Antibody Fv variants against an antibiotic biosynthesis monooxygenase

Target, an antibiotic biosynthesis monooxygenase from Actinomycetota: MQAAGVTDDSARVVTVFRSRLREDAGANGYYELTAKLDARARAMPGFVDAKTFTAADGERVTVVTFDNAEHQRAWGQDPEHREAQRRGREEFYSEYSISVCEERHRGVFRRG

Starting Fv, with heavy (HC) and light (LC) chains each numbered sequentially: VH: QITLKESGPTLVKPTQTLTLTCTFSGFSIDSVAVWVSWIRQPPGKALEWLASIYWNDDKYYNPSLKSRLTVTKDTSKNQVVLTMTNMDPVDTATYYCARLENFAFKYWGQGTLVTVSS VL: DIQMTQSPSSLSTSVGDRVTITCRASQDIDDDLAWYQQKPGKAPKLLIYDADKLQSGVASRFSGSGSGTDFTFTISSLQPEDVATYFCQQHDSLTFTFGQGTKLEIK

The predicted pose of the binder on its target:
Amino acid sequence: MQAAGVTDDSARVVTVFRSRLREDAGANGYYELTAKLDARARAMPGFVDAKTFTAADGERVTVVTFDNAEHQRAWGQDPEHREAQRRGREEFYSEYSISVCEERHRGVFRRG
Amino acid sequence: QITLKESGPTLVKPTQTLTLTCTFSGFSIDSVAVWVSWIRQPPGKALEWLASIYWNDDKYYNPSLKSRLTVTKDTSKNQVVLTMTNMDPVDTATYYCARLENFAFKYWGQGTLVTVSS
Amino acid sequence: DIQMTQSPSSLSTSVGDRVTITCRASQDIDDDLAWYQQKPGKAPKLLIYDADKLQSGVASRFSGSGSGTDFTFTISSLQPEDVATYFCQQHDSLTFTFGQGTKLEIK
């Protein structure tokens, strides 16, 4: 079933963050910092969901959803989030990519 | 239209505490991601960032001045207040409040000159 | 903290000339740099953010470039109203710091 009526102004914004960790990321405090940021993101207005997946080859994907572009932009400009991004480039990641996408369609299935 | 305006004393004696107020129009200090800073400029010298306050009440201070600075907000009056203790003649400067956008200072108050002398 | 060093400290040129001002950071700041114009008795005006992005409503003769530690601000053709002091500012750190400024005058 296609979601009807989603426009650019009201569309959810989905951020797809792909990364590979440095071997010393844990020793540098990666897991403690990401837990702090997860809690902070969940407290932002318009937060919908966030989840991290790890592929068999070790690549990680974090998917974060906000209910509109304004709220996603506010998270992108958060000072603690900005500082964590800086630390990520220096201390945590060997590579990463970010895609910020407007959701054009959403379908949900649950057995039950 | 977004505006900021500084208010407070223009003359302060050495050792006194300075209190400055920034009043906002066209936005609320509690609006999501609103980030406001105090910046000063001694006559003929570079700008110096003093303190910032974020919409969720997080506060950030210039490390070299942190022991002398307090920044607070008063949402009922749509104001931010800076307090700076133990004023000295070297603190003579124009004091600005400014709102960040993309971590650059896009909106500025007109500034208020504070002179510290006996 | 991150120190910002501007060059030159002052500059005097003619209307229509190309103006170049540089800013050097004491450490890598990626593209986290802004440029401001300040006229006497006035608050600074934001011209450029993120090293090369022109602020809305700012004339296209103003531009910026650079990344890492070395940044350049350019006025392609100086106009009389461009007489001012120009400052850079880094925002890679939440401890924001500013350059000392470059005073621009017309001969």

All structures and outcomes here are computed predictions, not laboratory measurements.

Variant 1. HC Y54N + HC W55Q + HC F103M + LC D92S replaces three aromatics, which together cover target M44, P45, Q77 to P79 and R82, and an aspartate paired with target R89. It is predicted to bind far more weakly than the start. No reliable pose emerges, but losing so much ring surface along with a salt bridge is a plausible cause.

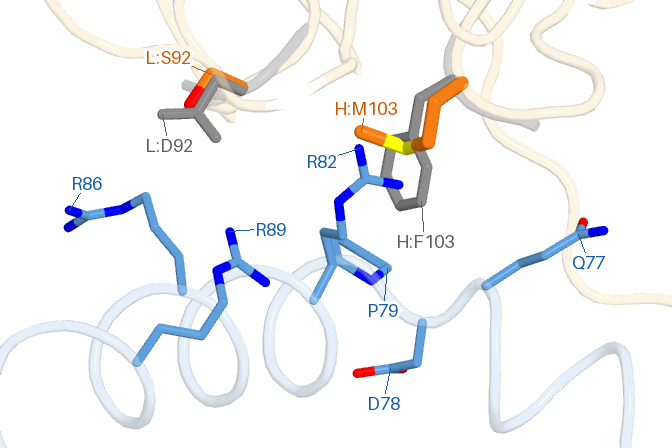
HC F103M and LC D92S overlaid on the earlier pose near target P79, R82 and R89, with old side chains gray, new ones orange and target residues blue. Throughout, dashed lines are the polar contacts of just the one model drawn; the text follows the consensus of the predictions, so the two can differ.

Variant 2. HC V32Y + HC Y60W enlarges a valine resting on target P45 and a tyrosine that lies against target P79 and hydrogen-bonds to E80. The pair comes out far behind in the prediction. The binding geometry is uncertain, and either larger ring may crowd its site.

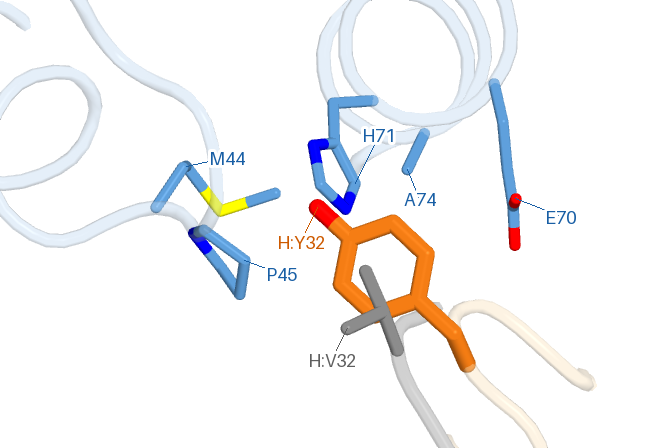
HC V32Y beside target P45, H71 and A74.

Variant 3. HC A33L + HC D58Y + HC F103M + LC L94I alters a contact with target A74, a salt bridge to target R40 and two side chains touching target P79. A much weaker binder is expected, and the Fv cannot be placed with confidence. Added bulk at HC 33 or the missing charge at HC 58 could contribute.

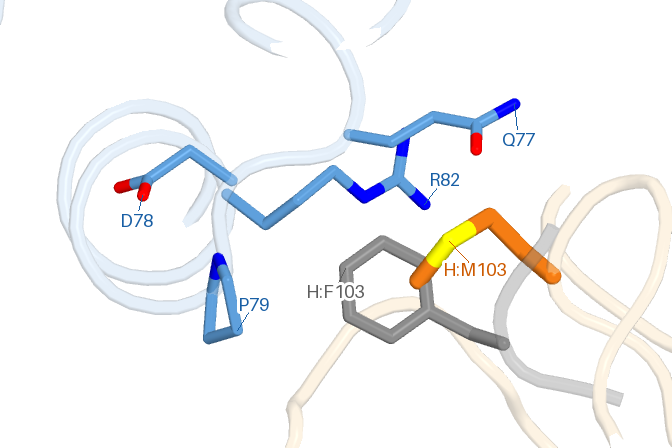
HC F103M with target Q77, P79 and R82.

Variant 4. HC A33R + HC Y54H + LC D92N changes the residues that meet target A74, the D78 and P79 pair, and R89, respectively. Predicted binding is far weaker than for the start, with no dependable pose. Arginine may not fit where alanine sits, and asparagine cannot offset the charge of target R89.

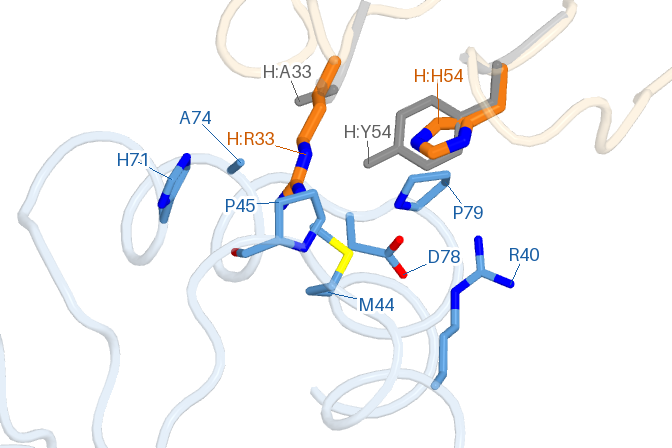
HC Y54H and HC A33R overlaid on the earlier pose near target A74, D78 and P79.

Variant 5. LC H91G + LC T95S removes a histidine hydrogen-bonded to target R82 and trims a threonine with no stable target contact. The prediction is about level, so the start remains the running best. The glycine only grazes target R82, which suggests that the histidine's bond is dispensable.

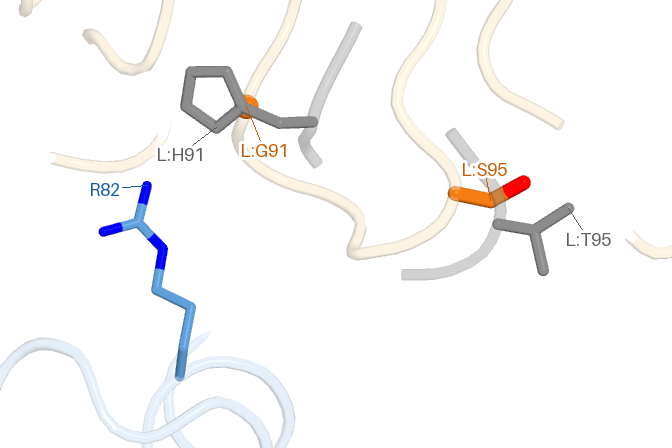
LC H91G and LC T95S with target R82.

Variant 6. HC A33G + HC Y54F + HC Y60F removes a methyl group against target A74 and the hydroxyls of two tyrosines that hydrogen-bond to target D78 and E80. It is predicted to bind more tightly and becomes the running best. HC G33 and HC N102 now make backbone hydrogen bonds with target Q77. Both phenylalanines stay on target P79, and HC F54 also reaches Q77. Ring packing on proline seems to matter more than the hydroxyls, and glycine may allow a closer approach, although no substitution is tested alone.

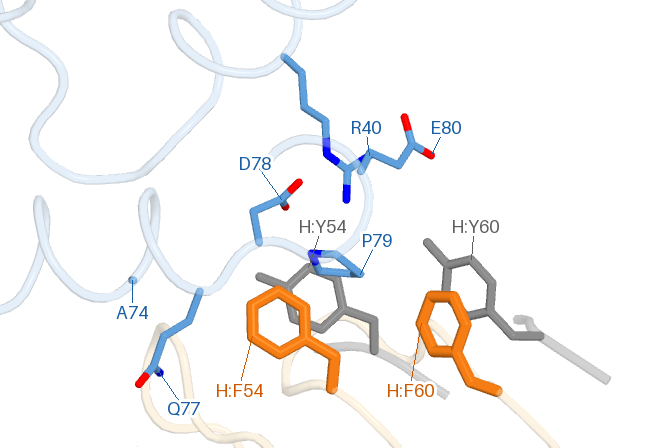
HC Y54F and HC Y60F around target Q77, D78, P79 and E80.

Variant 7. HC E101S + LC D92S neutralizes a glutamate that just brushes target Q77 and an aspartate that touches target R86 and pairs with R89. This variant falls far behind the running best in the prediction. Its pose is unresolved, but losing an acid beside the target's arginines is a reasonable explanation.

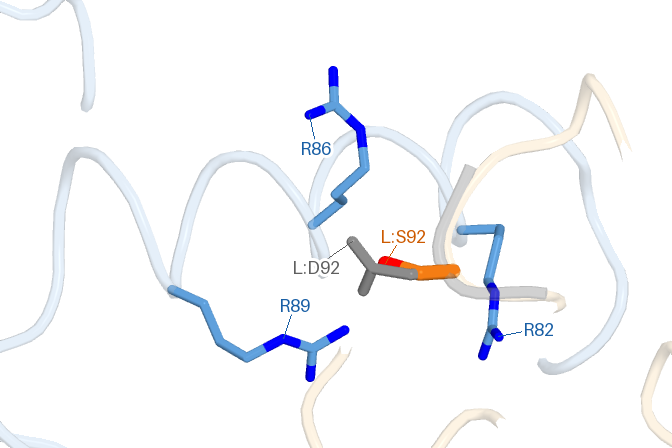
LC D92S near target R82, R86 and R89.

Variant 8. HC V32I + HC F54L lengthens the valine on target P45 and A74 and replaces the ring lying across target Q77 to P79. Much weaker binding is predicted, without a trustworthy pose. Both positions stay hydrophobic, so shape probably matters: isoleucine may be too large, or leucine a poor substitute for a flat ring.

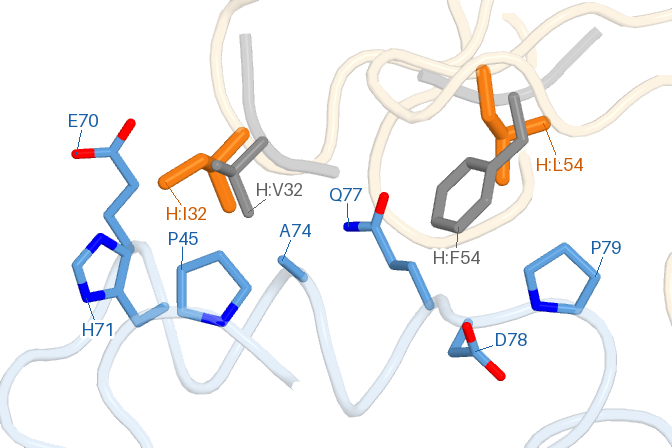
HC V32I and HC F54L with target P45, A74, Q77 and P79.

Variant 9. HC D58E + LC D30F changes two aspartates that form salt bridges with target R40 and R89, respectively. The variant comes out ahead in the prediction, and both substitutions carry forward. HC E58 keeps the bridge to target R40 despite sitting near the like-charged E80, while LC F30 lies against target R89. The longer acid may reach its partner more easily, or the ring may gain from packing on arginine.

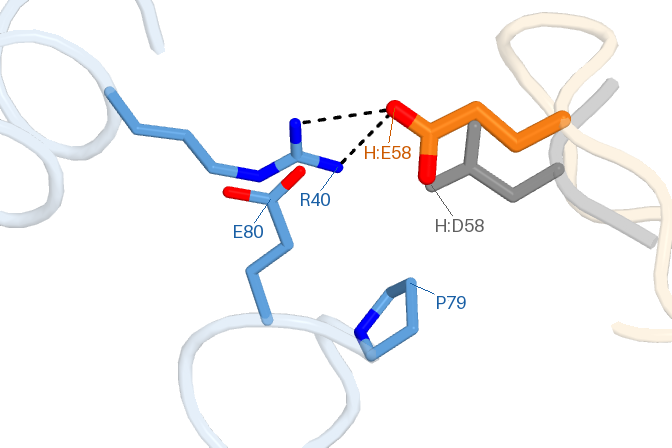
HC D58E with target R40, P79 and E80.

Variant 10. HC V32A + HC F60Y + HC E101D + LC H91G alters the valine on target P45, E70 and A74, a ring on P79, a marginal contact with Q77 and the histidine bonded to R82. Expected binding is essentially unchanged, and the running best stands. Of the valine's partners, HC A32 keeps only target P45. HC Y60 stays on target P79, and LC G91 retains a backbone bond with target R82. HC W35 and HC L100 gain contacts with target Q77, evidently without net benefit.

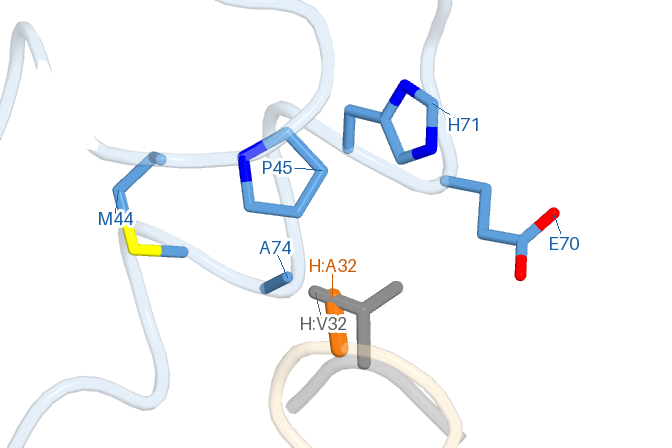
HC V32A near target P45, E70 and A74.

Variant 11. HC V32F + LC F30Y + LC D92Q + LC L94Q changes the valine on target P45, two partners of target R89 and a leucine on target P79. It is expected to be a far weaker binder. With no credible pose to inspect, crowding at HC 32, the lost acid and a polar group against proline all remain possible causes.

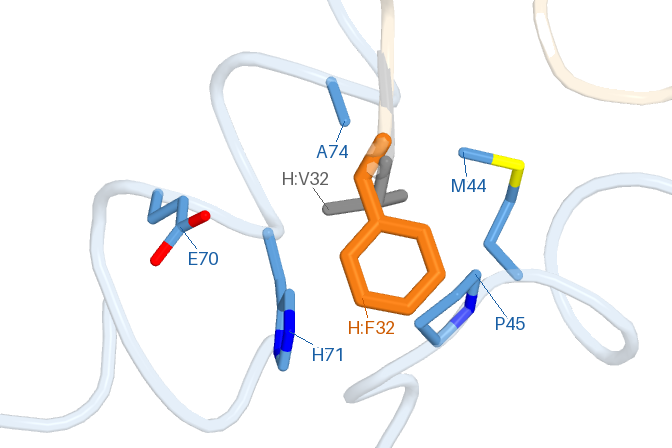
HC V32F beside target P45, H71 and A74.

Variant 12. HC V32A + HC E101D + HC K106A + LC H91G revisits the positions at target P45, Q77 and R82 and removes a lysine with no persistent target contact. Tighter binding is predicted, making this the running best. As in variant 10, HC W35 gains packing on target Q77 and HC L100 a backbone hydrogen bond to it. The two variants differ only at HC 60 and HC 106, so keeping phenylalanine, removing lysine or both appear to help. The contacts do not explain the gap, though less positive charge may suit this arginine-rich site.

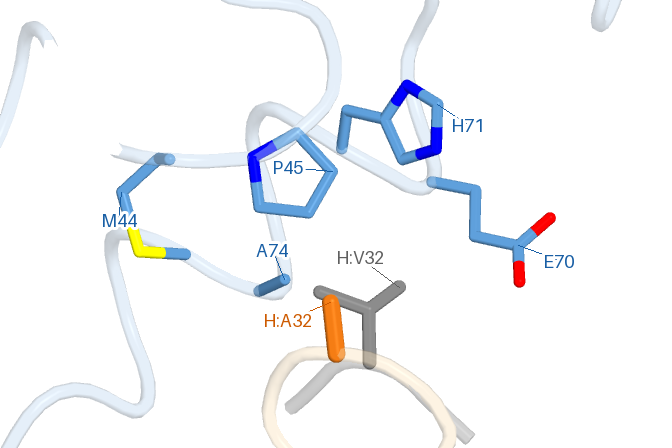
HC V32A with target M44, P45 and A74.

Variant 13. HC A32V + HC L100Y + HC D101K enlarges the alanine on target P45 and changes two residues at target Q77, one bonded through the backbone and one scarcely touching. The prediction puts it far behind. The hydrogen bonds from HC 33, 35 and 100 to target Q77 disappear, although HC F103 gains one. Extra bulk or the reversed charge probably shifts the loops around that glutamine.

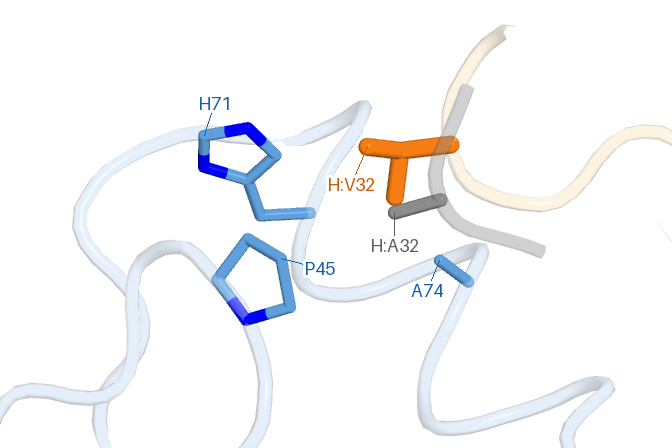
HC A32V near target P45, H71 and A74.

Variant 14. HC F54Y + HC F60N + HC F103Y + LC D92Y changes three rings covering target Q77 to P79 and R82, plus the aspartate paired with target R89. It is predicted to bind much more weakly. All three tyrosines form hydrogen bonds, but HC N60 leaves target P79, the LC 92 salt bridge goes, and HC W35 and HC L100 lose contacts with target Q77. The new bonds apparently cannot repay those losses.

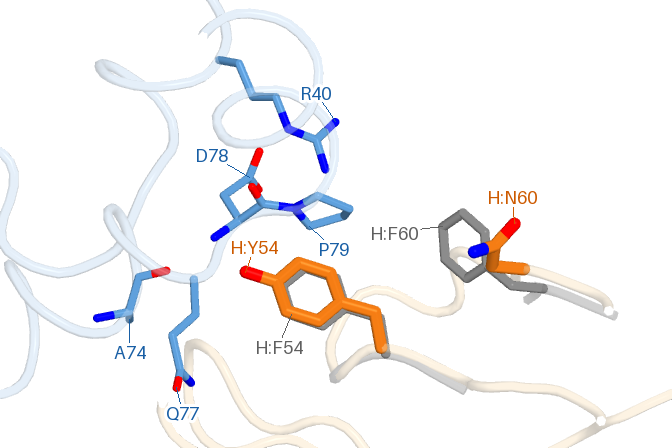
HC F54Y and HC F60N with target A74, D78 and P79.

Variant 15. HC W35A + LC G91Y removes a tryptophan that covers target Q77 and P79 and bonds to the Q77 backbone, and enlarges the glycine at target R82. This comes out far behind in the prediction. HC A35 makes no lasting contact, HC F54 loses target Q77 and D78, and LC Y91 trades a backbone bond for packing on target R82. The tryptophan may organize the central contacts, though the added tyrosine could also displace them.

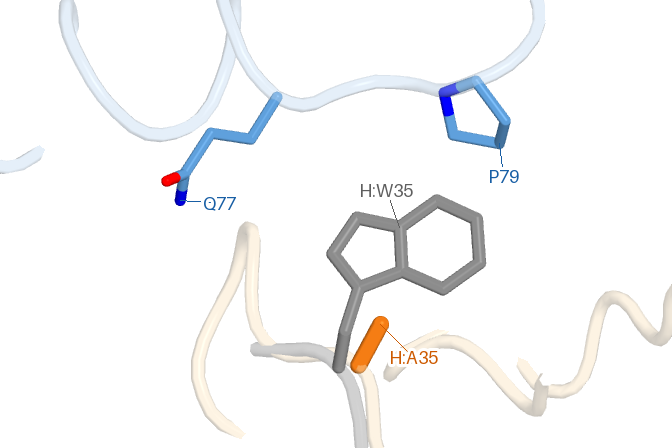
HC W35A beside target Q77 and P79.

The overall best is variant 12, which has a confidently modelled interface and is predicted to bind far more tightly than the start. It carries HC V32A + A33G + Y54F + D58E + Y60F + E101D + K106A and LC D30F + H91G.

Final sequence: VH: QITLKESGPTLVKPTQTLTLTCTFSGFSIDSAGVWVSWIRQPPGKALEWLASIFWNDEKFYNPSLKSRLTVTKDTSKNQVVLTMTNMDPVDTATYYCARLDNFAFAYWGQGTLVTVSS VL: DIQMTQSPSSLSTSVGDRVTITCRASQDIFDDLAWYQQKPGKAPKLLIYDADKLQSGVASRFSGSGSGTDFTFTISSLQPEDVATYFCQQGDSLTFTFGQGTKLEIK

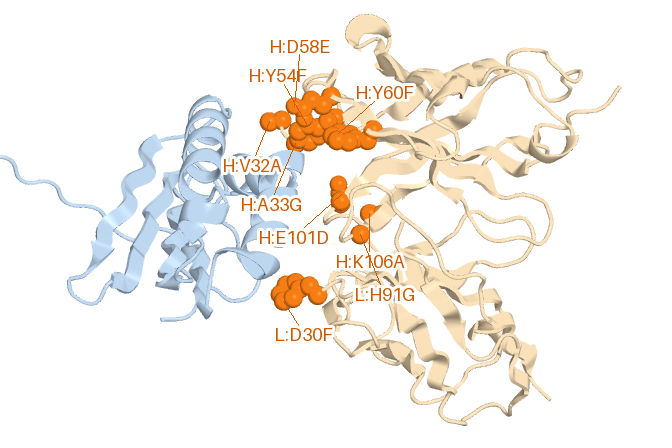
The whole final complex, with the target pale blue, the binder pale orange and side chains that differ from the start as orange spheres.

Against this target, the predictions favor a largely aromatic surface around target Q77 and P79: HC W35, phenylalanines at HC 54, 60 and 103, and LC L94. Backbone hydrogen bonds from HC G33, L100 and N102 hold target Q77, while HC W55 and a small residue at HC 32 cover target P45. The target's arginines are best met by acids, with HC E58 at R40, LC D32 at R82 and R89, and LC D92 at R89. LC F30 adds packing there, and glycine suffices at LC 91.

The predictions disfavor bulk at HC 32 and 33, loss of the central rings and removal of the acid at LC 92. Because every variant combines substitutions, these are patterns across variants rather than isolated effects.